Tuning a minibinder against a bacterial ABM domain protein

The starting design is a 93-residue helical minibinder that rests its first two helices, and the loop between them, against a helical face of its target, a bacterial ABM domain-containing protein. All structures and outcomes here are computed predictions, and none has been tested experimentally.

Target sequence: MAKRKAKRAASRRSGKKKSSRRTRSRPRANAKLPKDAVTLIVLLRAREGQETILEAELRALVGPTRKEEGCLRYDLYRSADTSGALLLQEVWETREAHTEHTHSPHFLRWNARKDALLAGRDATFWRQVV

Starting binder sequence: SKEAARRELRALLLLLKDVYEDLREIDFSPEDDRVRRDNFEFIFNSIKRVLERSGDPRAEEAARMYREYVENVKNAPDEEVLAFTKRFIEAFE

Predicted starting complex, target first:
């Protein structure tokens, strides 16, 4: 896994960043999330007949989104139980980082197309407990 | 229907072109480079399936190119992956 030693790097960062890391665990980065981090869970259900296009569109978001400043996690899941149901697990360094994501070219492209693809979408914010 | 399949094919080809153009200039980590290669694979397979389902005479070529990608190109150097992807776009646009 590409585990970063989450040390501050100079010139690439914009916005506020704090060094508030804690600990790690087995073969993954286990550092606690920054104090201002937000976790977003997005449930997405495809319209009938749009299942393949929906997944293709969401897969295309992953790489560009992971390169964004302040993106700590952006993982796509397919439901093991329900055809056409997908989940995004997102972690952003700050609310501002997520807001900037919603202005990115790849997000705007997705956003313009999503209503034709989705039967349902539910996005909720979460805070890490452990 | 034939019309629905044509719309789906157009959407997938536009998506493939967008993904190719957006990603060919990015120097990804090994993990994200794998994500990019998997994205290409998924889209190629999706285009193949649309052509097969609609009885398009190009379906056999898409299946051949998809198999070549999976077997020989997906783990090749980035230049070969990108060159293959460009050829795939050109073959079906």
């Amino acid at each position: 896994m590409a585990k970063r030693k989450a040390k501050r790097a100079a010139s690439r960062r914009s916005g506020k960043k704090k060094s508030s890391r804690r600990t790690r665990s087995r073969p993954r980065a286990n550092a606690k999330l920054p104090k201002d981090a937000v976790t977003l869970i997005v449930l997405l259900r495809a319209r009938e007949g749009q299942e393949t296009i929906l997944e293709a569109e969401l897969r295309a978001l992953v790489g560009p989104t992971r390169k964004e400043e302040g993106c700590l996690r952006y993982d796509l899941y397919r439901s093991a139980d329900t055809s056409g149901a997908l989940l995004l697990q997102e972690v952003w360094e700050t609310r501002e980082a997520h807001t900037e994501h919603t202005h990115s070219p790849h997000f705007l492209r997705w956003n313009a197309r999503k209503d034709a693809l989705l039967a349902g979408r539910d996005a909720t914010f979460w805070r890490q407990v452990v | 229907s034939k019309e629905a399949a044509r719309r789906e094919l157009r959407a997938l080809l536009l998506l493939l072109k967008d993904v190719y153009e957006d990603l060919r200039e990015i120097d990804f980590s090994p993990e994200d480079d794998r994500v990019r290669r998997d994205n290409f694979e998924f889209i190629f397979n999706s285009i193949k399936r649309v052509l097969e389902r609609s009885g398009d005479p190009r379906a056999e070529e898409a299946a051949r190119m998809y198999r070549e990608y999976v077997e020989n190109v997906k783990n090749a150097p980035d230049e070969e992956v990108l060159a293959f992807t460009k050829r795939f776009i050109e073959a079906f646009e």

Along the binder's first helix, Glu8, Ala11 and Leu12 gather around target Ile53, Leu15 lies against target Ala56 and Glu57, and Val19 covers target Ala60. Binder Asp18 forms salt bridges with target Arg109 and Arg113, and binder Asp22 also pairs with Arg109. The binder's loop meets target Gly63 and Lys67. Its second helix then runs back along the target, from Asp32 beside target Arg66 to Phe42 against target Glu55, Ala56 and Arg59.

1. What happens with glutamine in place of Arg36, in the binder's second helix, and phenylalanine in place of Lys74, in a later loop? The pair is computed to be favorable. Arg36 has no stable partner, whereas Gln36 grazes target Gly63 and Pro64, and position 74 makes no lasting contact in either form. The binder shifts, bringing its Asp22 against target Pro64. Removing positive charge near a target rich in arginine and lysine may help, but neither mutation can be credited alone. Both are carried forward.

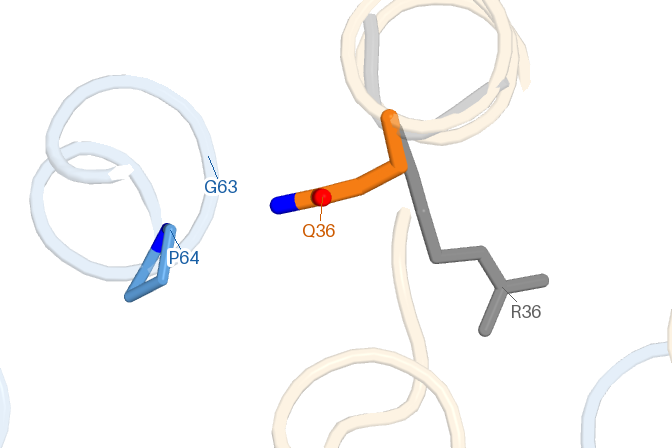
Glutamine (orange) in place of Arg36 (gray) near target Gly63 and Pro64 (blue), with the old binder laid onto the new pose. These views use one predicted model apiece and draw its polar contacts as dashes; the text counts only contacts that most of the models share.

2. How does the binder fare with tryptophan in place of Leu15, in the first helix, and glutamate in place of Phe28, in the loop after it? The result is a large predicted loss against the best design so far. Trp15 keeps leucine's contacts with target Ala56 and Glu57, reaches Ile53 and hydrogen bonds to Glu57. Glu28 gives up phenylalanine's packing against target Gly63, Pro64 and Lys67. As the binder moves, its Glu8, Leu14 and Asp18 stop packing against target Ile53, Arg113 and Arg109, respectively. Either mutation could be responsible.

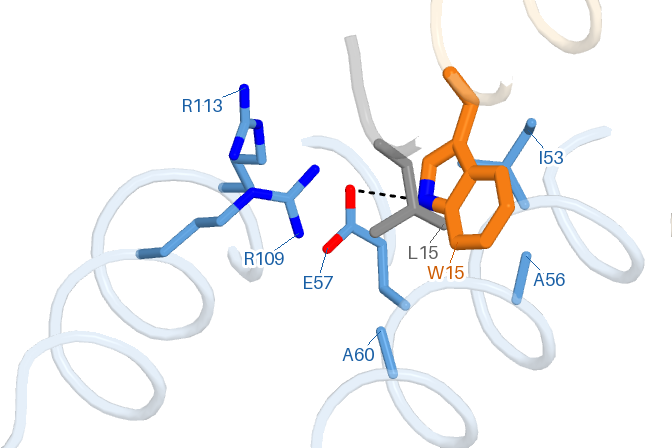
Tryptophan in place of Leu15, with target Ile53, Ala56, Glu57, Ala60, Arg109 and Arg113.

3. What about phenylalanine in place of Leu15 on its own? This is expected to reduce affinity sharply. The ring meets target Ala56 and Glu57, as leucine does, but the binder shifts. Its Leu12 picks up target Thr52, while its Glu8, Leu14 and Asp18 lose the same packing as in the previous trial. The repeated pattern suggests that an aromatic ring here is too bulky for the first helix to settle.

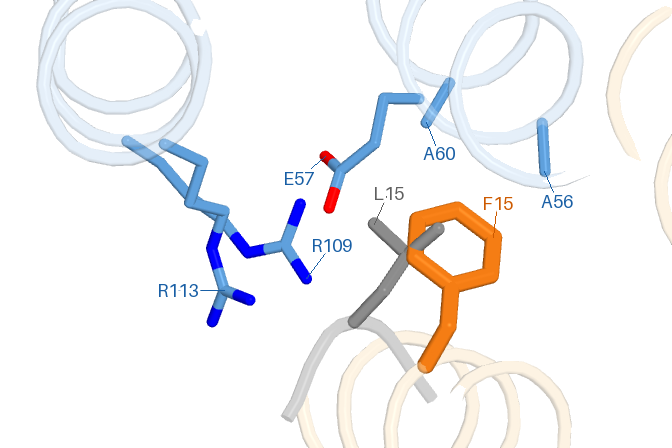
Phenylalanine in place of Leu15, with target Ala56, Glu57, Ala60, Arg109 and Arg113.

4. What comes of leucine in place of Gln36 and aspartate in place of Phe42, both in the second helix? The predicted effect is strongly negative. Beforehand, Gln36 brushes target Gly63 and Pro64, and Phe42 spreads across target Thr52, Glu55, Ala56 and Arg59. The variant cannot be placed reliably on the target, so its contacts are unknown. Trading a broad ring for a small acid near target Glu55 is a plausible cause, though the leucine may contribute.

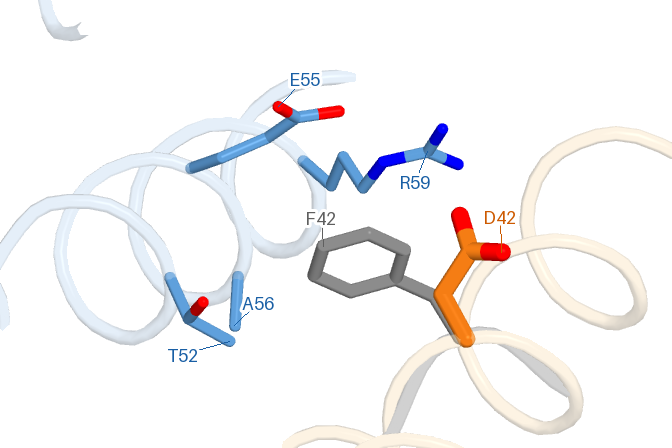
Aspartate in place of Phe42, with the variant laid onto the earlier pose beside target Thr52, Glu55, Ala56 and Arg59.

5. What is the effect of tryptophan in place of Val19, in the first helix, with tyrosine in place of Asn39, in the second? Together they are computed to be highly unfavorable. Trp19 stays on target Ala60. Tyr39 lies across target Ala56, Arg59 and Ala60, but lacks asparagine's hydrogen bond to the Arg59 backbone. Binder Asp22 and Asp32 also lose their packing against target Pro64 and Arg66. The large rings may crowd the same stretch of target helix, although their separate effects are unknown.

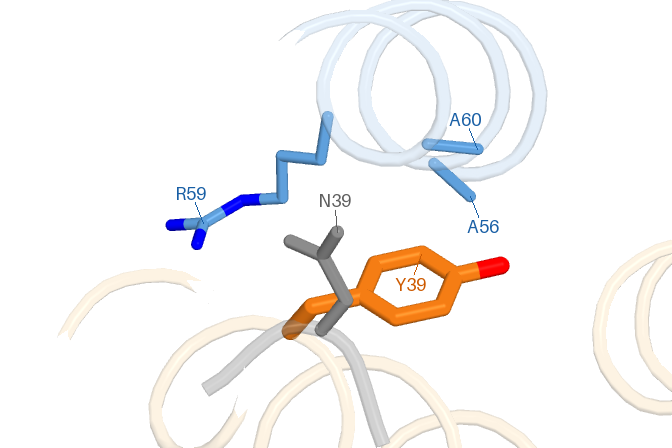
Tyrosine in place of Asn39, with target Ala56, Arg59 and Ala60.

6. How does the loop respond to asparagine in place of Phe28? Predicted affinity is about the same, and the mutation is not kept. The ring's packing against target Gly63, Pro64 and Lys67 gives way to a glancing contact with target Lys5, and binder Asp32 loses its hold on target Arg66. The contacts do not explain why this costs so little, but the ring appears dispensable.

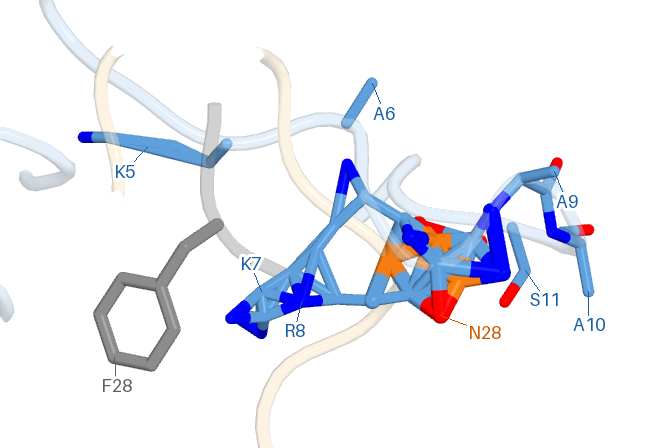
Asparagine in place of Phe28, with target Lys5 through Ser11 and the old binder laid onto the new pose.

7. What follows from tryptophan in place of Arg24, late in the first helix, and leucine in place of Val35, in the second? The combination is expected to hurt. Arg24 has no settled contact, and Trp24 only skims target Arg4 and Arg8. Leu35 sits on target Val62 as valine does. Meanwhile, binder Asp22 and Phe28 slip off target Pro64, and binder Asp32 stops packing against target Arg66. Extra bulk at either position may unsettle this end of the interface.

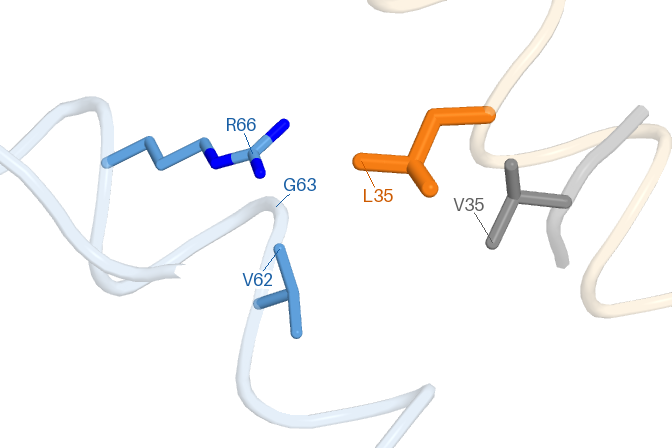
Leucine in place of Val35, with target Val62, Gly63 and Arg66.

8. And glycine in place of Asp27, in the loop, with isoleucine in place of Phe42? This brings a large predicted loss. Gly27 preserves the hydrogen bond to target Lys67, which runs through the binder's backbone. Ile42 holds on to target Arg59 but lacks the ring's reach to Thr52, Glu55 and Ala56, and binder Ala11 leaves target Ile53. Reduced coverage at position 42 is a likely reason, though glycine could also loosen the loop.

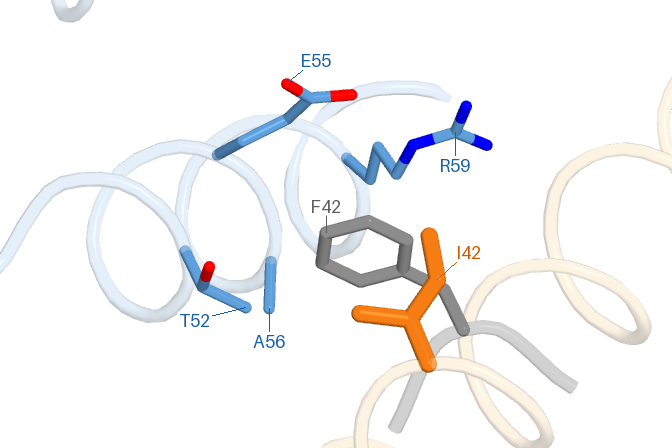
Isoleucine in place of Phe42, with target Thr52, Glu55, Ala56 and Arg59.

9. What does arginine in place of Ile43 do in the second helix? It is expected to hurt badly. Isoleucine only brushes target Ala56, while arginine hydrogen bonds to that residue's backbone. The shifted binder gains other polar contacts, including a salt bridge from its Asp32 to target Lys67, but its Glu8, Leu14 and Asp18 lose packing. Accommodating a long, charged side chain here seems to disturb the first helix.

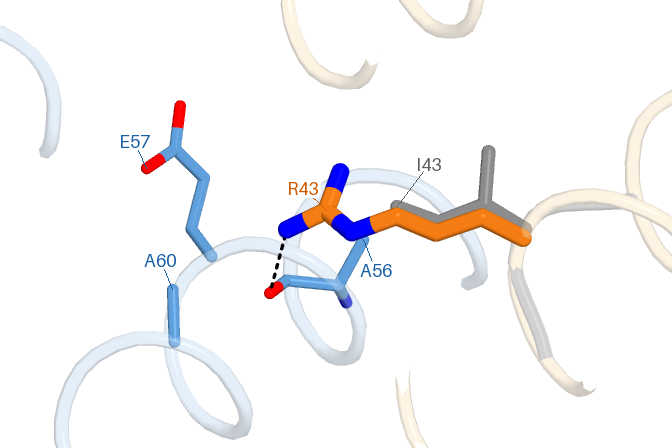
Arginine in place of Ile43, with target Ala56, Glu57 and Ala60 and the old binder laid onto the new pose.

10. How about aspartate in place of Pro30, at the start of the second helix? The predicted effect is negative. Neither residue has a lasting contact with the target, yet binder Phe28 leaves target Gly63 and Pro64, and binder Asp22 also leaves Pro64. Proline restricts the backbone, so it may help by holding the neighboring loop in shape.

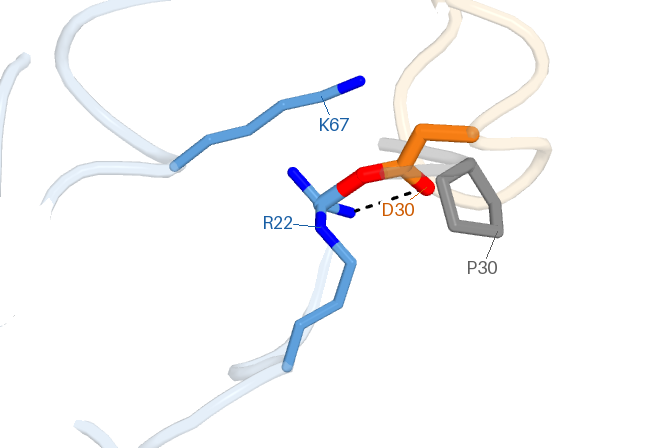
Aspartate in place of Pro30, with target Arg22 and Lys67 and the old binder laid onto the new pose.

11. What changes with tyrosine in place of Asp22, in the first helix? This mutation is computed to be unfavorable. Tyrosine stays against target Pro64 and adds packing and a hydrogen bond with target His106, but forfeits the salt bridge to target Arg109. Binder Glu8, Leu14 and Asp18 again lose packing. The missing charge, the displaced helix or both may outweigh the new contacts.

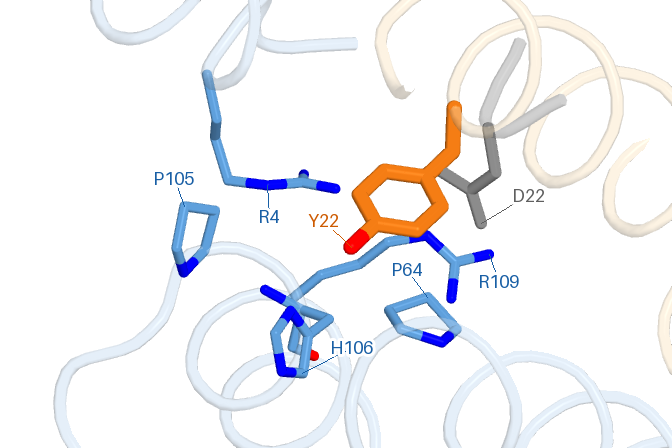
Tyrosine in place of Asp22, with target Pro64, His106 and Arg109 among the residues drawn and the old binder laid onto the new pose.

12. What does valine in place of Leu15 bring? It is expected to enhance affinity. Valine covers target Ala56 and Glu57 just as leucine does, and the binder resettles so that the backbones of its Leu23 and Arg24 hydrogen bond to target Arg4. Given how the aromatic rings fare at position 15, a compact side chain probably suits the close approach of the helices. Val15 joins Gln36 and Phe74 in the best design so far.

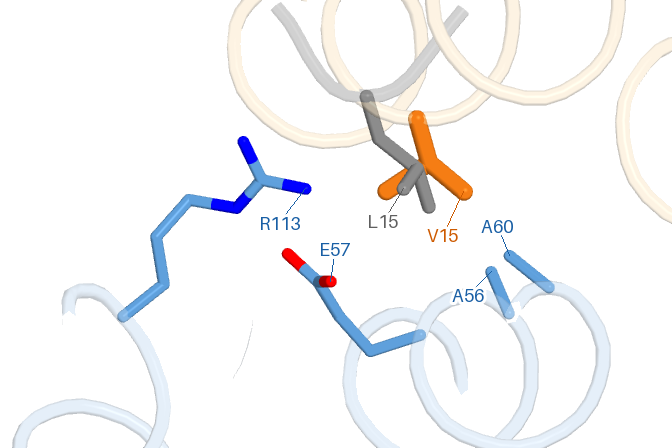
Valine in place of Leu15, with target Ala56, Glu57, Ala60 and Arg113.

13. What happens with histidine in place of Asp78, in the fourth helix? The computed effect is neutral, so aspartate stays. Neither side chain engages the target. Binder Leu23 and Arg24 lose their new contacts with target Arg4, which suggests that these are not the main source of valine's predicted benefit.

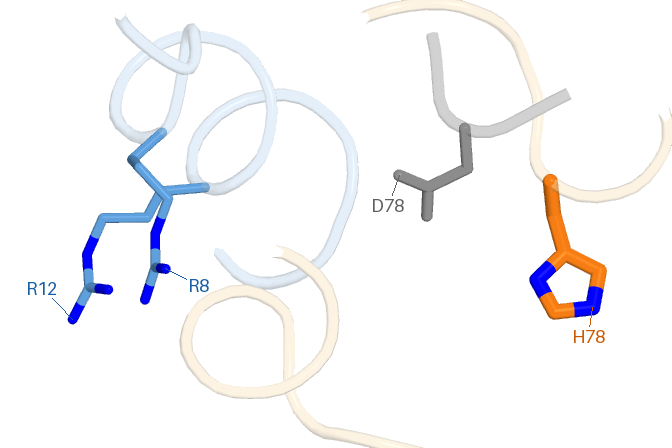
Histidine in place of Asp78, with target Arg8 and Arg12.

14. How does asparagine in place of Asp33 play out in the second helix? It makes little predicted difference and is not carried forward. Position 33 has no regular partner before or after. Target Arg4 trades its contacts with binder Leu23 and Arg24 for a salt bridge to binder Glu25, so it may have several comparable ways to sit.

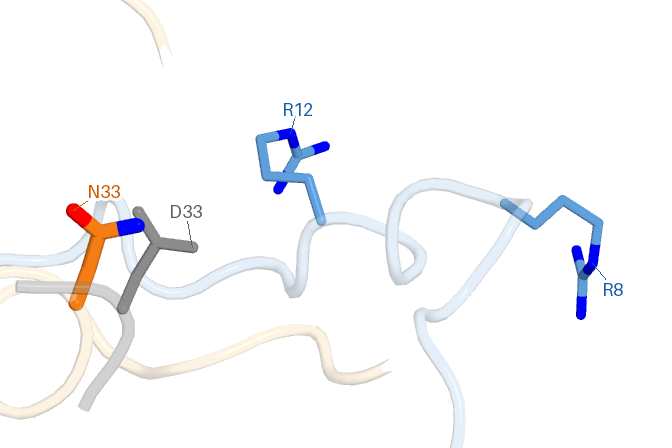
Asparagine in place of Asp33, with target Arg8 and Arg12.

15. What is the result of tryptophan in place of Glu21, in the first helix? Affinity is expected to stay roughly level, and glutamate remains. Neither residue makes a persistent contact with the target, and the binder holds its position. A large hydrophobic ring presumably adds little when it has no surface to cover.

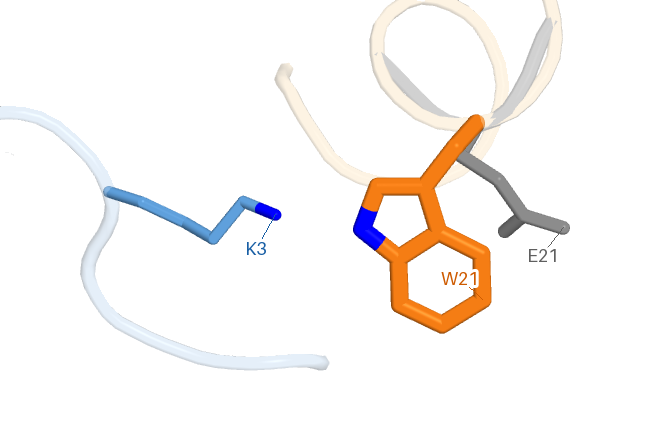
Tryptophan in place of Glu21, with target Lys3 and the old binder laid onto the new pose.

16. What about threonine in place of Asp18, in the first helix, with lysine in place of Ile26, in the loop? There is no clear predicted gain or loss, and neither is kept. Thr18 still lies against target Arg109, but a hydrogen bond to it replaces aspartate's salt bridges to Arg109 and Arg113. Lys26 retains target Lys67 while leaving Pro64, and binder Asp22 parts from target Pro64 and Arg109. Removing Asp18's negative charge from beside target Glu57 may offset these losses.

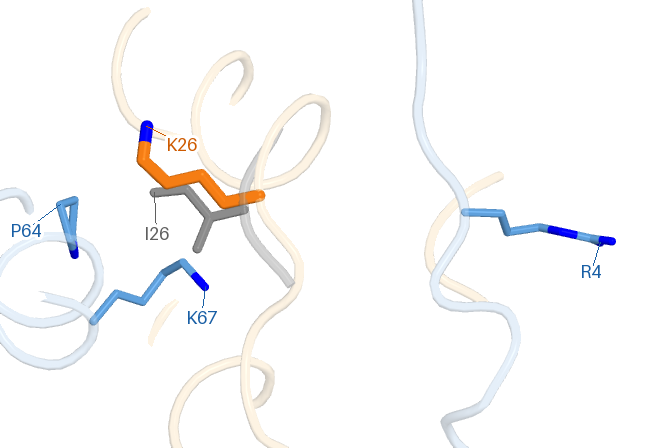
Lysine in place of Ile26, with target Arg4, Pro64 and Lys67.

The best design overall comes from trial 12, with valine in place of Leu15, glutamine in place of Arg36 and phenylalanine in place of Lys74. It is computed to be far more favorable than the start, and its interface is predicted with confidence.

Final binder sequence: SKEAARRELRALLLVLKDVYEDLREIDFSPEDDRVQRDNFEFIFNSIKRVLERSGDPRAEEAARMYREYVENVFNAPDEEVLAFTKRFIEAFE

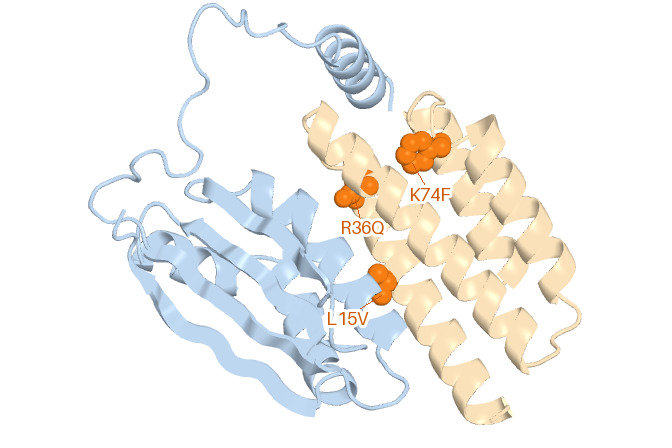
The final complex, with the target in pale blue, the binder in pale orange and the side chains that differ from the start as orange spheres.

The predictions favor a binder that lies close along the target helix running from Thr52 to Lys67. Binder Glu8, Ala11 and Leu12 surround target Ile53, and valines at positions 15, 19 and 35 cover target Ala56, Ala60 and Val62. The clearest preference is for a small hydrophobic residue at position 15. In the second helix, the predictions support keeping the broad ring of Phe42 and the compact amide of Asn39, which bonds to the target's backbone, though both are changed only alongside other mutations. Gln36 and Phe74 are likewise favored as a pair.

Around that center, binder Asp18 and Asp22 complement target Arg109, with Asp18 also reaching Arg113, and binder Glu31 and Asp32 pair with target Arg66. Some of these salt bridges can go at little predicted cost, as can the ring of binder Phe28. The predictions favor retaining binder Pro30 and avoiding aromatic bulk at position 15, tyrosine at 22, arginine at 43 and large rings at 19 and 39 together. On this target, a new local contact is not expected to pay off if it costs the first helix its close fit.